Nanobody design against a dTDP-6-deoxy-3,4-keto-hexulose isomerase

This site on the Arenibacter dTDP-6-deoxy-3,4-keto-hexulose isomerase mixes charged side chains with hydrophobic ones. A binder must cover the nonpolar surface without leaving the neighboring charges short of partners.

Target sequence: MKGAFTIEGSSFVDQRGEIKFFNSFDMSKVVRFYEITPSSTDIIRAWQGHSFEKKWFYCHSGSFVINIVNITDHNSPATEVGPKRFELNADNPFILEVPGGNATGFKASLPHSKLMVFSNFTLEESAKDDIRFPIETWKATW

Starting nanobody: QVQLQESGGGLVQAGGSLRLSCAASGSIISDLNVGWYRQAPGKQREFVAISNARNTFAAGSVKGRFTISRDNAKNTVYLQMNSLEPEDTAVYYCNVYRGYRDYWGQGTQVTVSA

The predicted pose of the binder on its target:
Amino acid sequence: MKGAFTIEGSSFVDQRGEIKFFNSFDMSKVVRFYEITPSSTDIIRAWQGHSFEKKWFYCHSGSFVINIVNITDHNSPATEVGPKRFELNADNPFILEVPGGNATGFKASLPHSKLMVFSNFTLEESAKDDIRFPIETWKATW
Amino acid sequence: QVQLQESGGGLVQAGGSLRLSCAASGSIISDLNVGWYRQAPGKQREFVAISNARNTFAAGSVKGRFTISRDNAKNTVYLQMNSLEPEDTAVYYCNVYRGYRDYWGQGTQVTVSA
Repeated sequence: MKGAFTIEGSSFVDQRGEIKFFNSFDMSKVVRFYEITPSSTDIIRAWQGHSFEKKWFYCHSGSFVINIVNITDHNSPATEVGPKRFELNADNPFILEVPGGNATGFKASLPHSKLMVFSNFTLEESAKDDIRFPIETWKATW
Repeated sequence: QVQLQESGGGLVQAGGSLRLSCAASGSIISDLNVGWYRQAPGKQREFVAISNARNTFAAGSVKGRFTISRDNAKNTVYLQMNSLEPEDTAVYYCNVYRGYRDYWGQGTQVTVSA
């Protein structure tokens, strides 16, 4: 079972502004993306899982905490397995790659934070692979 | 775009059974996340059970007593509730997640008398 993986970004700044870039991000399988702007830093979205769909998370404004849990059994998941916690920050750009077999949850750490999500599944494909668990399924630090 | 209508609630004595139905229209739900939630007076809405294409999962407080199921030909989701207790008294809501949105029904009242 594959775990989450980081793809480091970098940036260049001059008098014209900043270019952030992610040359190691292989986008050849990406077919869909969307953006999430939480209404406040109190909003937690958890847990959304996928058996096969892969997703990439990029915080392009503000900051997020993302917790990732490996799903051991879809009908009776091991709840004592602790989540892996990642902090995504626009000032330290990287992309978090999350393969299938994992559940994700996240919370913004700063107001007006924006999270870009890329996927290798169309919306129709994703709907057939979407597995949701209640927030209390795994204890996580937000 | 999904519309949900719950039915099957009512008054039942402790130890009894009820079967809730949730008829969906506006979208086929056979491969979607569908679930049941409930809200008792003065309390927050809480998770009861969920079904998706691969699994079902129930809250610890109802595990073994409540079973979620589907009839895809009728585009309908069920909640079979057995061994009911007074603490199960609540309005029960059907939920479908589709297209980045949660859809909710209007709810059906379940009342369990001692």

Numbering runs sequentially along each chain and follows no antibody scheme. All structures and outcomes here are computed predictions, and binding was never measured. Each candidate is compared with the parent sequence, the best design up to that point.

Candidate 1 changes asparagine 52 to valine in CDR2, where the asparagine rests against the target's Ile131. It underperforms in silico by a wide margin. No reliable complex emerges, so contacts cannot explain the loss, though a branched, nonpolar side chain may suit this spot poorly.

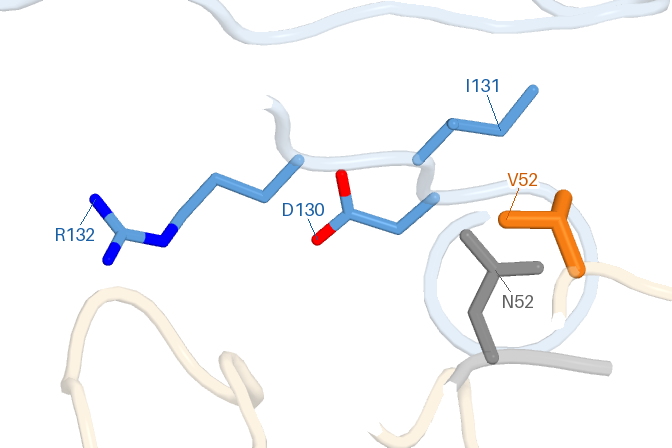
Asparagine 52 to valine, with the old side chain gray, the new one orange, and target Asp130, Ile131 and Arg132 blue. Throughout, dashed lines are the polar contacts of just the one model drawn; only those that persist from model to model count as bonds in the text.

Candidate 2 changes asparagine 33 to serine in CDR1 and tyrosine 97 to tryptophan in CDR3. Both original residues touch target Arg132, and Asn33 hydrogen-bonds to target Asp130's side chain and backbone. The pair outperforms in silico and is carried forward. Ser33 keeps the backbone bond, and binder Asn52 gains one to Arg132's backbone, although binder Arg54 loses its salt bridge to target Asp129. Trp97's broader ring may cover Arg132 better, but neither substitution is isolated.

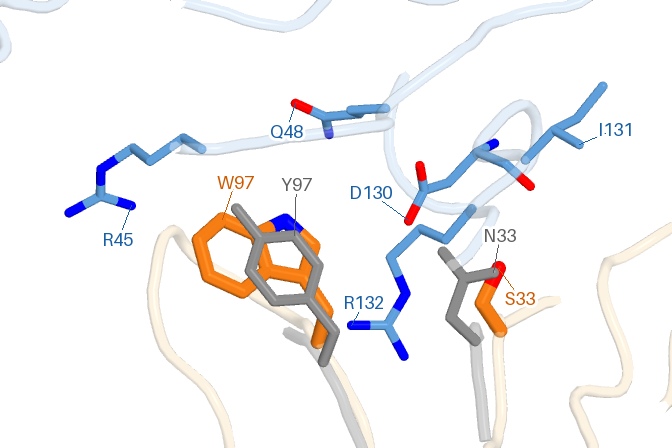
Asparagine 33 to serine and tyrosine 97 to tryptophan, near target Asp130, Ile131 and Arg132.

Candidate 3 changes aspartate 31 to serine, arginine 54 to lysine and tyrosine 100 to phenylalanine. On the target, Asp31 touches Lys128, Arg54 touches Phe52, and Tyr100 hydrogen-bonds to Arg32 while lying against Tyr34 and Leu123. In silico it underperforms severely, with no dependable placement. Removing the tyrosine hydroxyl may contribute, but the effects cannot be separated.

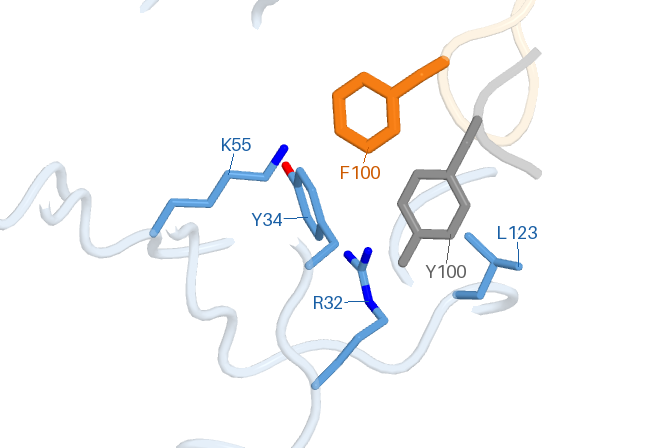
Tyrosine 100 to phenylalanine, near target Arg32, Tyr34, Lys55 and Leu123.

Candidate 4 changes only tyrosine 100 to aspartate, replacing the CDR3 ring that meets target Arg32, Tyr34 and Leu123. This underperforms the parent sequence in silico. Asp100 retains just the Leu123 contact, and is probably too short to bring its charge to Arg32.

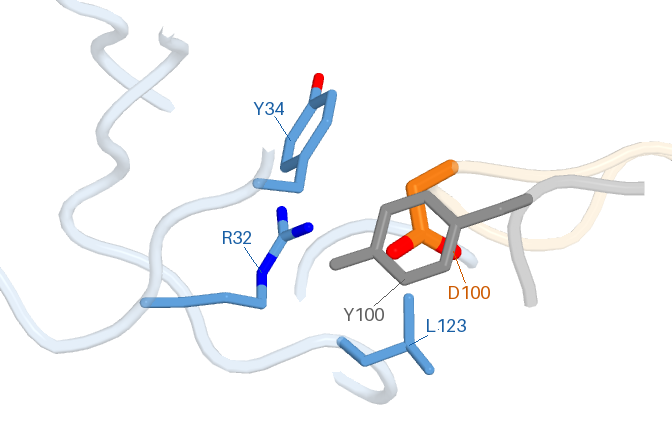
Tyrosine 100 to aspartate, near target Arg32, Tyr34 and Leu123.

Candidate 5 changes tyrosine 100 to glutamate, replacing the same ring and its hydrogen bond to target Arg32. It outperforms in silico and becomes the parent sequence. Glu100 forms salt bridges with target Arg32 and Lys55, and both touches and hydrogen-bonds to Tyr34. The backbone of binder Gly99 now bonds to target Arg132. One methylene more than aspartate apparently lets the carboxylate reach the basic pair.

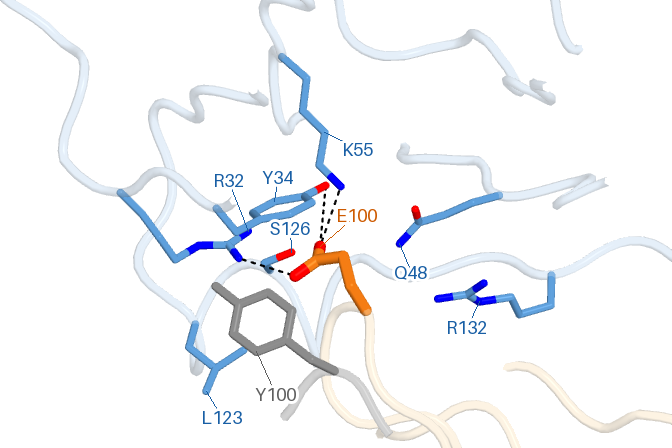
Tyrosine 100 to glutamate, near target Arg32, Tyr34 and Lys55.

Candidate 6 changes arginine 101 to phenylalanine, at a CDR3 position with no lasting target contact. The substitution outperforms in silico and is kept. Phe101 settles against target Leu123, and binder Ile50 picks up target Pro134. The ring plausibly covers hydrophobic surface that Tyr100 once touched, while removing a positive charge near a basic patch.

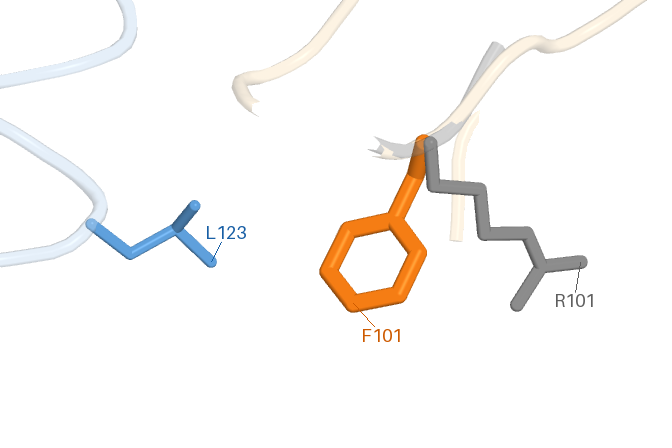
Arginine 101 to phenylalanine, beside target Leu123.

Candidate 7 changes isoleucine 28 to serine, at a CDR1 position that does not steadily engage the target. It roughly matches the parent sequence in silico and is not adopted. Ser28 also stays off the interface, which likely explains the indifference.

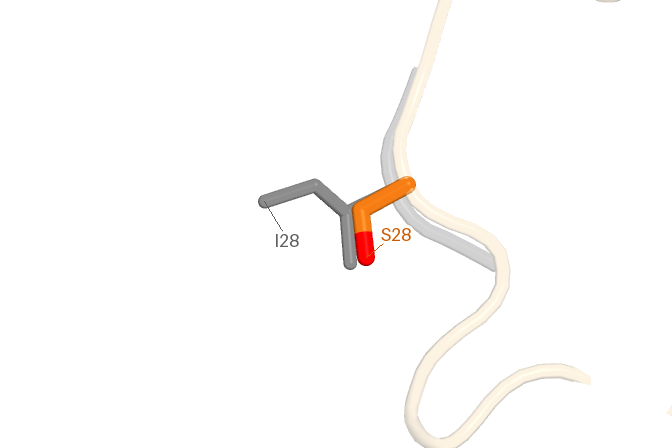
Isoleucine 28 to serine, with no target residue close enough to draw.

Candidate 8 changes aspartate 31 to glycine, leucine 32 to valine and glutamate 100 to lysine. The first two touch target Lys128 and Ala127, while Glu100 pairs with target Arg32 and Lys55. The result underperforms heavily in silico, and the model cannot place it reliably. Charge repulsion at position 100 is a reasonable suspect, though the CDR1 substitutions may also matter.

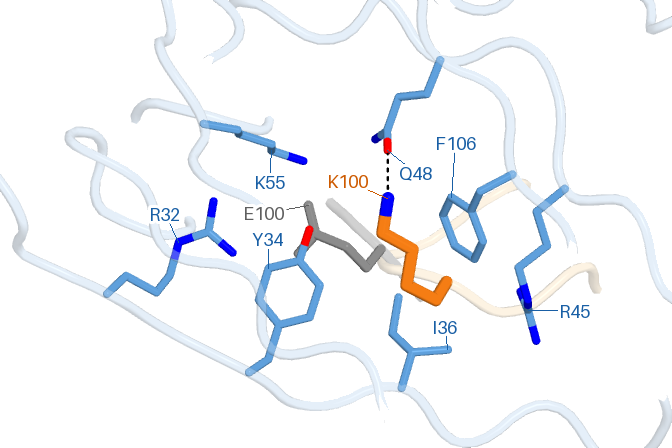
Glutamate 100 to lysine, near target Arg32, Tyr34, Arg45 and Lys55.

Candidate 9 changes isoleucine 50 to threonine, arginine 54 to tyrosine and glutamate 100 to alanine. On the target, Ile50 contacts Arg132 and Pro134, Arg54 grazes Asn75, and Glu100 engages Arg32, Tyr34 and Lys55. It underperforms badly in silico, leaving no trustworthy complex. Alanine cannot form salt bridges and threonine offers less hydrophobic surface, so several causes are possible.

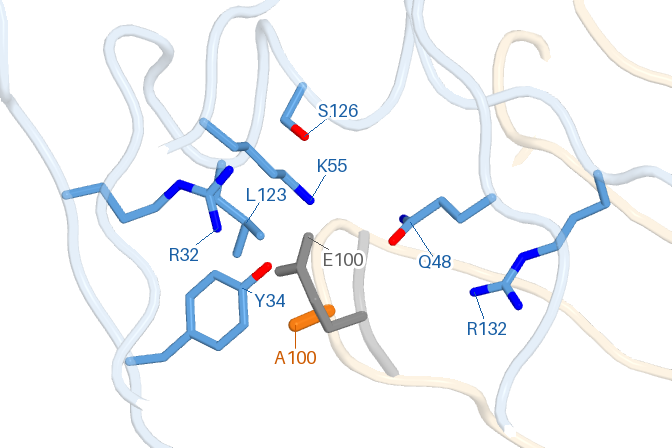
Glutamate 100 to alanine, near target Arg32, Tyr34 and Lys55.

Candidate 10 changes phenylalanine 57 to leucine, arginine 98 to lysine and glutamate 100 to glycine. Phe57 lies against target Pro77, Phe133 and Pro134, Arg98 pairs with target Glu124, and Glu100 holds the basic pair. Together they underperform sharply in silico. Leu57 loses Pro134, Lys98 has no steady partner, and Gly100 offers only a backbone bond to target Arg45. Binder Phe101 also leaves target Leu123, suggesting a broadly loosened CDR3.

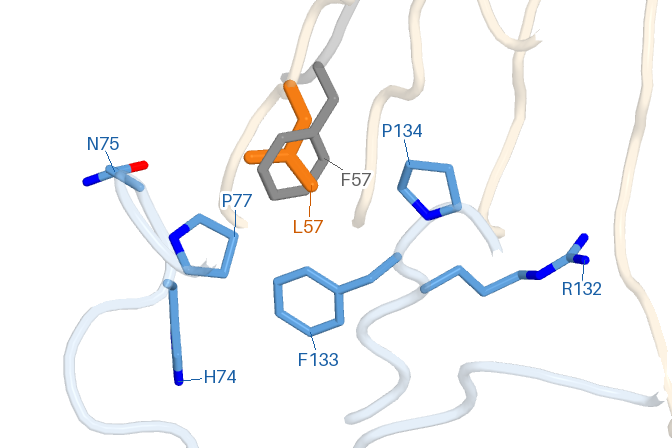
Phenylalanine 57 to leucine, near target Pro77, Phe133 and Pro134.

Candidate 11 changes leucine 32 to phenylalanine, isoleucine 50 to leucine and glutamate 100 to aspartate. On the target, these residues touch Ala127, the Arg132–Pro134 stretch, and Arg32, Tyr34 and Lys55, respectively. The candidate underperforms greatly in silico. Phe32 loses Ala127, Leu50 keeps only Arg132, and Asp100 bonds to Tyr34 without any salt bridge. Aspartate again looks too short, though it cannot be blamed alone.

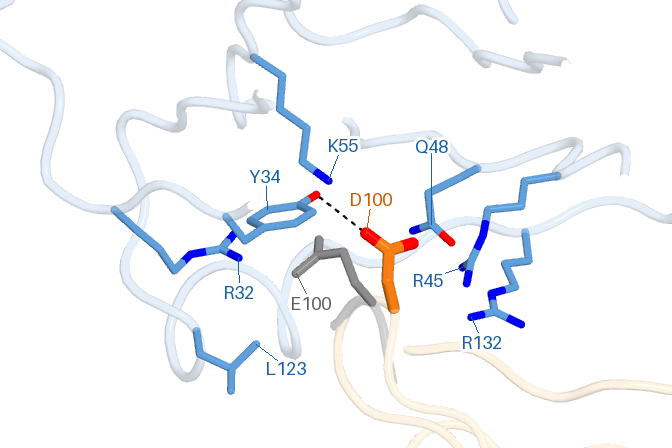
Glutamate 100 to aspartate, near target Arg32, Tyr34 and Lys55.

Candidate 12 changes glycine 99 to aspartate, where the glycine backbone hydrogen-bonds to target Arg132. In silico, this underperforms by a large margin. Asp99 forms salt bridges with target Arg32 and Lys55 but sits near the like-charged Glu53. The binder shifts, and CDR1 loses contacts with target Ala127, Lys128 and Asp130. Reaching the basic pair from this position seems to pull the rest of the interface out of register.

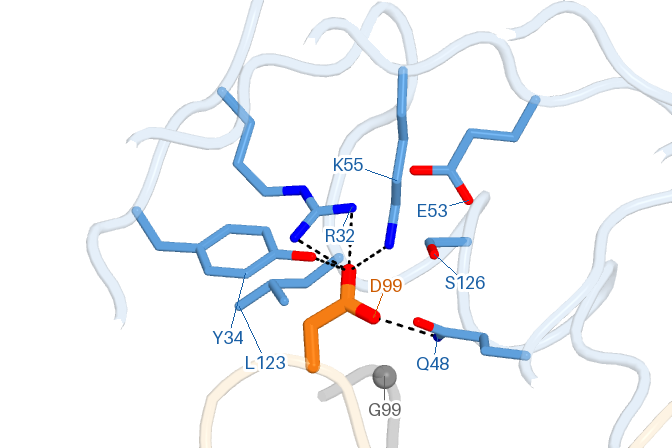
Glycine 99 to aspartate, near target Arg32, Glu53 and Lys55.

Candidate 13 changes isoleucine 28 to serine, arginine 54 to threonine and phenylalanine 57 to valine. Ile28 has no steady contact, Arg54 brushes target Asn75, and Phe57 covers target Pro77, Phe133 and Pro134. The combination outperforms in silico, and all three are carried forward. Thr54 hydrogen-bonds to target His74, Val57 keeps Phe133, and binder Ile50 trades Pro134 for Phe133. Since Ser28 alone was neutral, the gain probably comes from the smaller CDR2 side chains, separately or together.

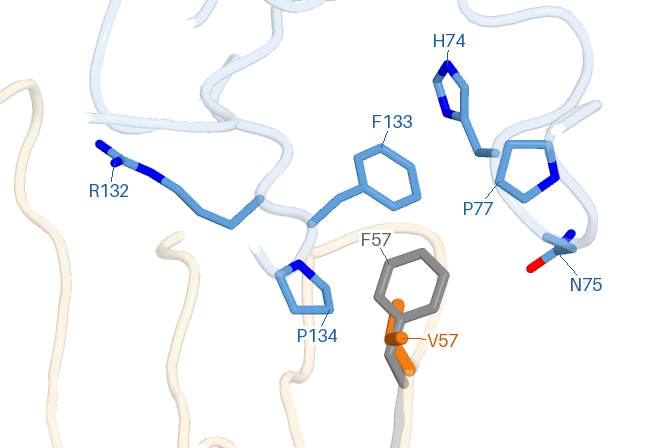
Phenylalanine 57 to valine, near target Pro77, Phe133 and Pro134.

Candidate 14 changes leucine 32 to proline, where the leucine leans on target Ala127. It underperforms the parent sequence in silico. Pro32 only skims Ala127, probably because it has less reach, and it may also constrain the CDR1 backbone.

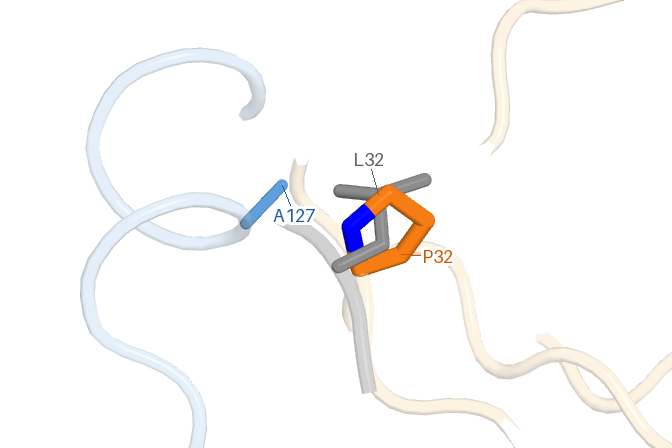
Leucine 32 to proline, beside target Ala127.

Candidate 15 changes asparagine 52 to tyrosine. The asparagine touches target Ile131 and hydrogen-bonds to the Arg132 backbone. The substitution underperforms drastically in silico. Tyr52 contacts target His74, Ile131 and Phe133 and bonds to the His74 backbone, but the Arg132 bond disappears, as do those from binder Ser33 to Asp130's side chain and Thr54 to His74. Taken with the valine result, this suggests the position needs a compact polar side chain.

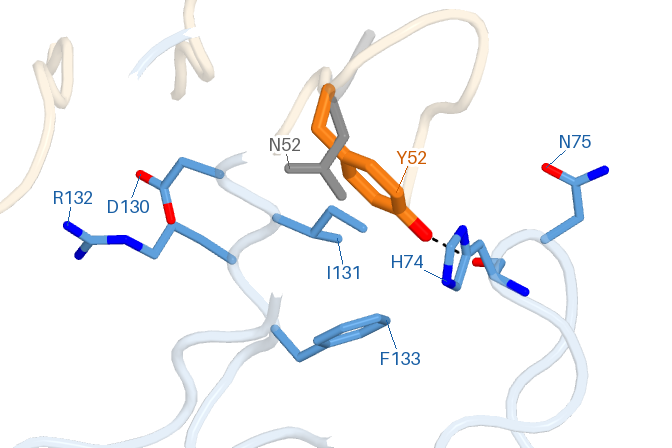
Asparagine 52 to tyrosine, near target His74, Ile131, Arg132 and Phe133.

Candidate 16 changes isoleucine 50 to lysine and arginine 98 to histidine. Ile50 sits against target Arg132 and Phe133, while Arg98 only lightly meets target Leu123 and Ala127. The pair underperforms severely in silico and yields no credible complex. Lysine may put an unfavorable charge beside Arg132, but histidine's share is unknown.

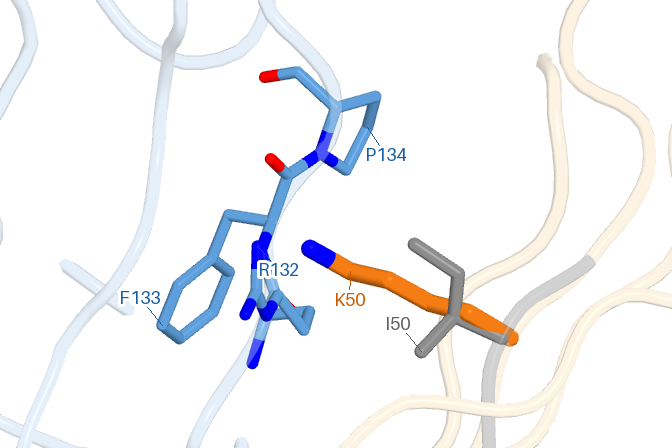
Isoleucine 50 to lysine, laid onto the parent's pose near target Arg132, Phe133 and Pro134.

Candidate 13 is the best design overall. It far outperforms the start in silico, and its interface is predicted with confidence.

Final nanobody: QVQLQESGGGLVQAGGSLRLSCAASGSSISDLSVGWYRQAPGKQREFVAISNATNTVAAGSVKGRFTISRDNAKNTVYLQMNSLEPEDTAVYYCNVWRGEFDYWGQGTQVTVSA

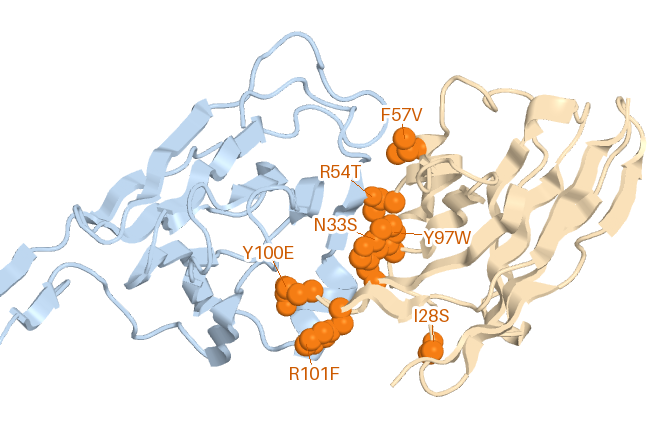
The final complex, with the target pale blue, the binder pale orange and side chains that differ from the start as orange spheres.

The predictions favor a binder that grips the target's Asp130–Phe133 strand while pairing with Arg32 and Lys55. For that basic pair they favor glutamate at binder position 100, flanked by Gly99 and a hydrophobic ring at 101 to cover target Leu123. Along the strand, the preferred binder has compact polar residues at 33 and 52 for backbone hydrogen bonds, Trp97 against Arg132, and nonpolar Ile50 and Val57 against Phe133. At the edges, binder Leu32 meets target Ala127, and Thr54 and Asn55 bond to His74.

The predictions disfavor aspartate at binder positions 99 and 100, valine or tyrosine at 52, and proline at 32. Lysine at 50 or 100 also looks risky, although it was only tried alongside other substitutions. Added contacts appear to help only when the existing hydrogen-bond network largely survives.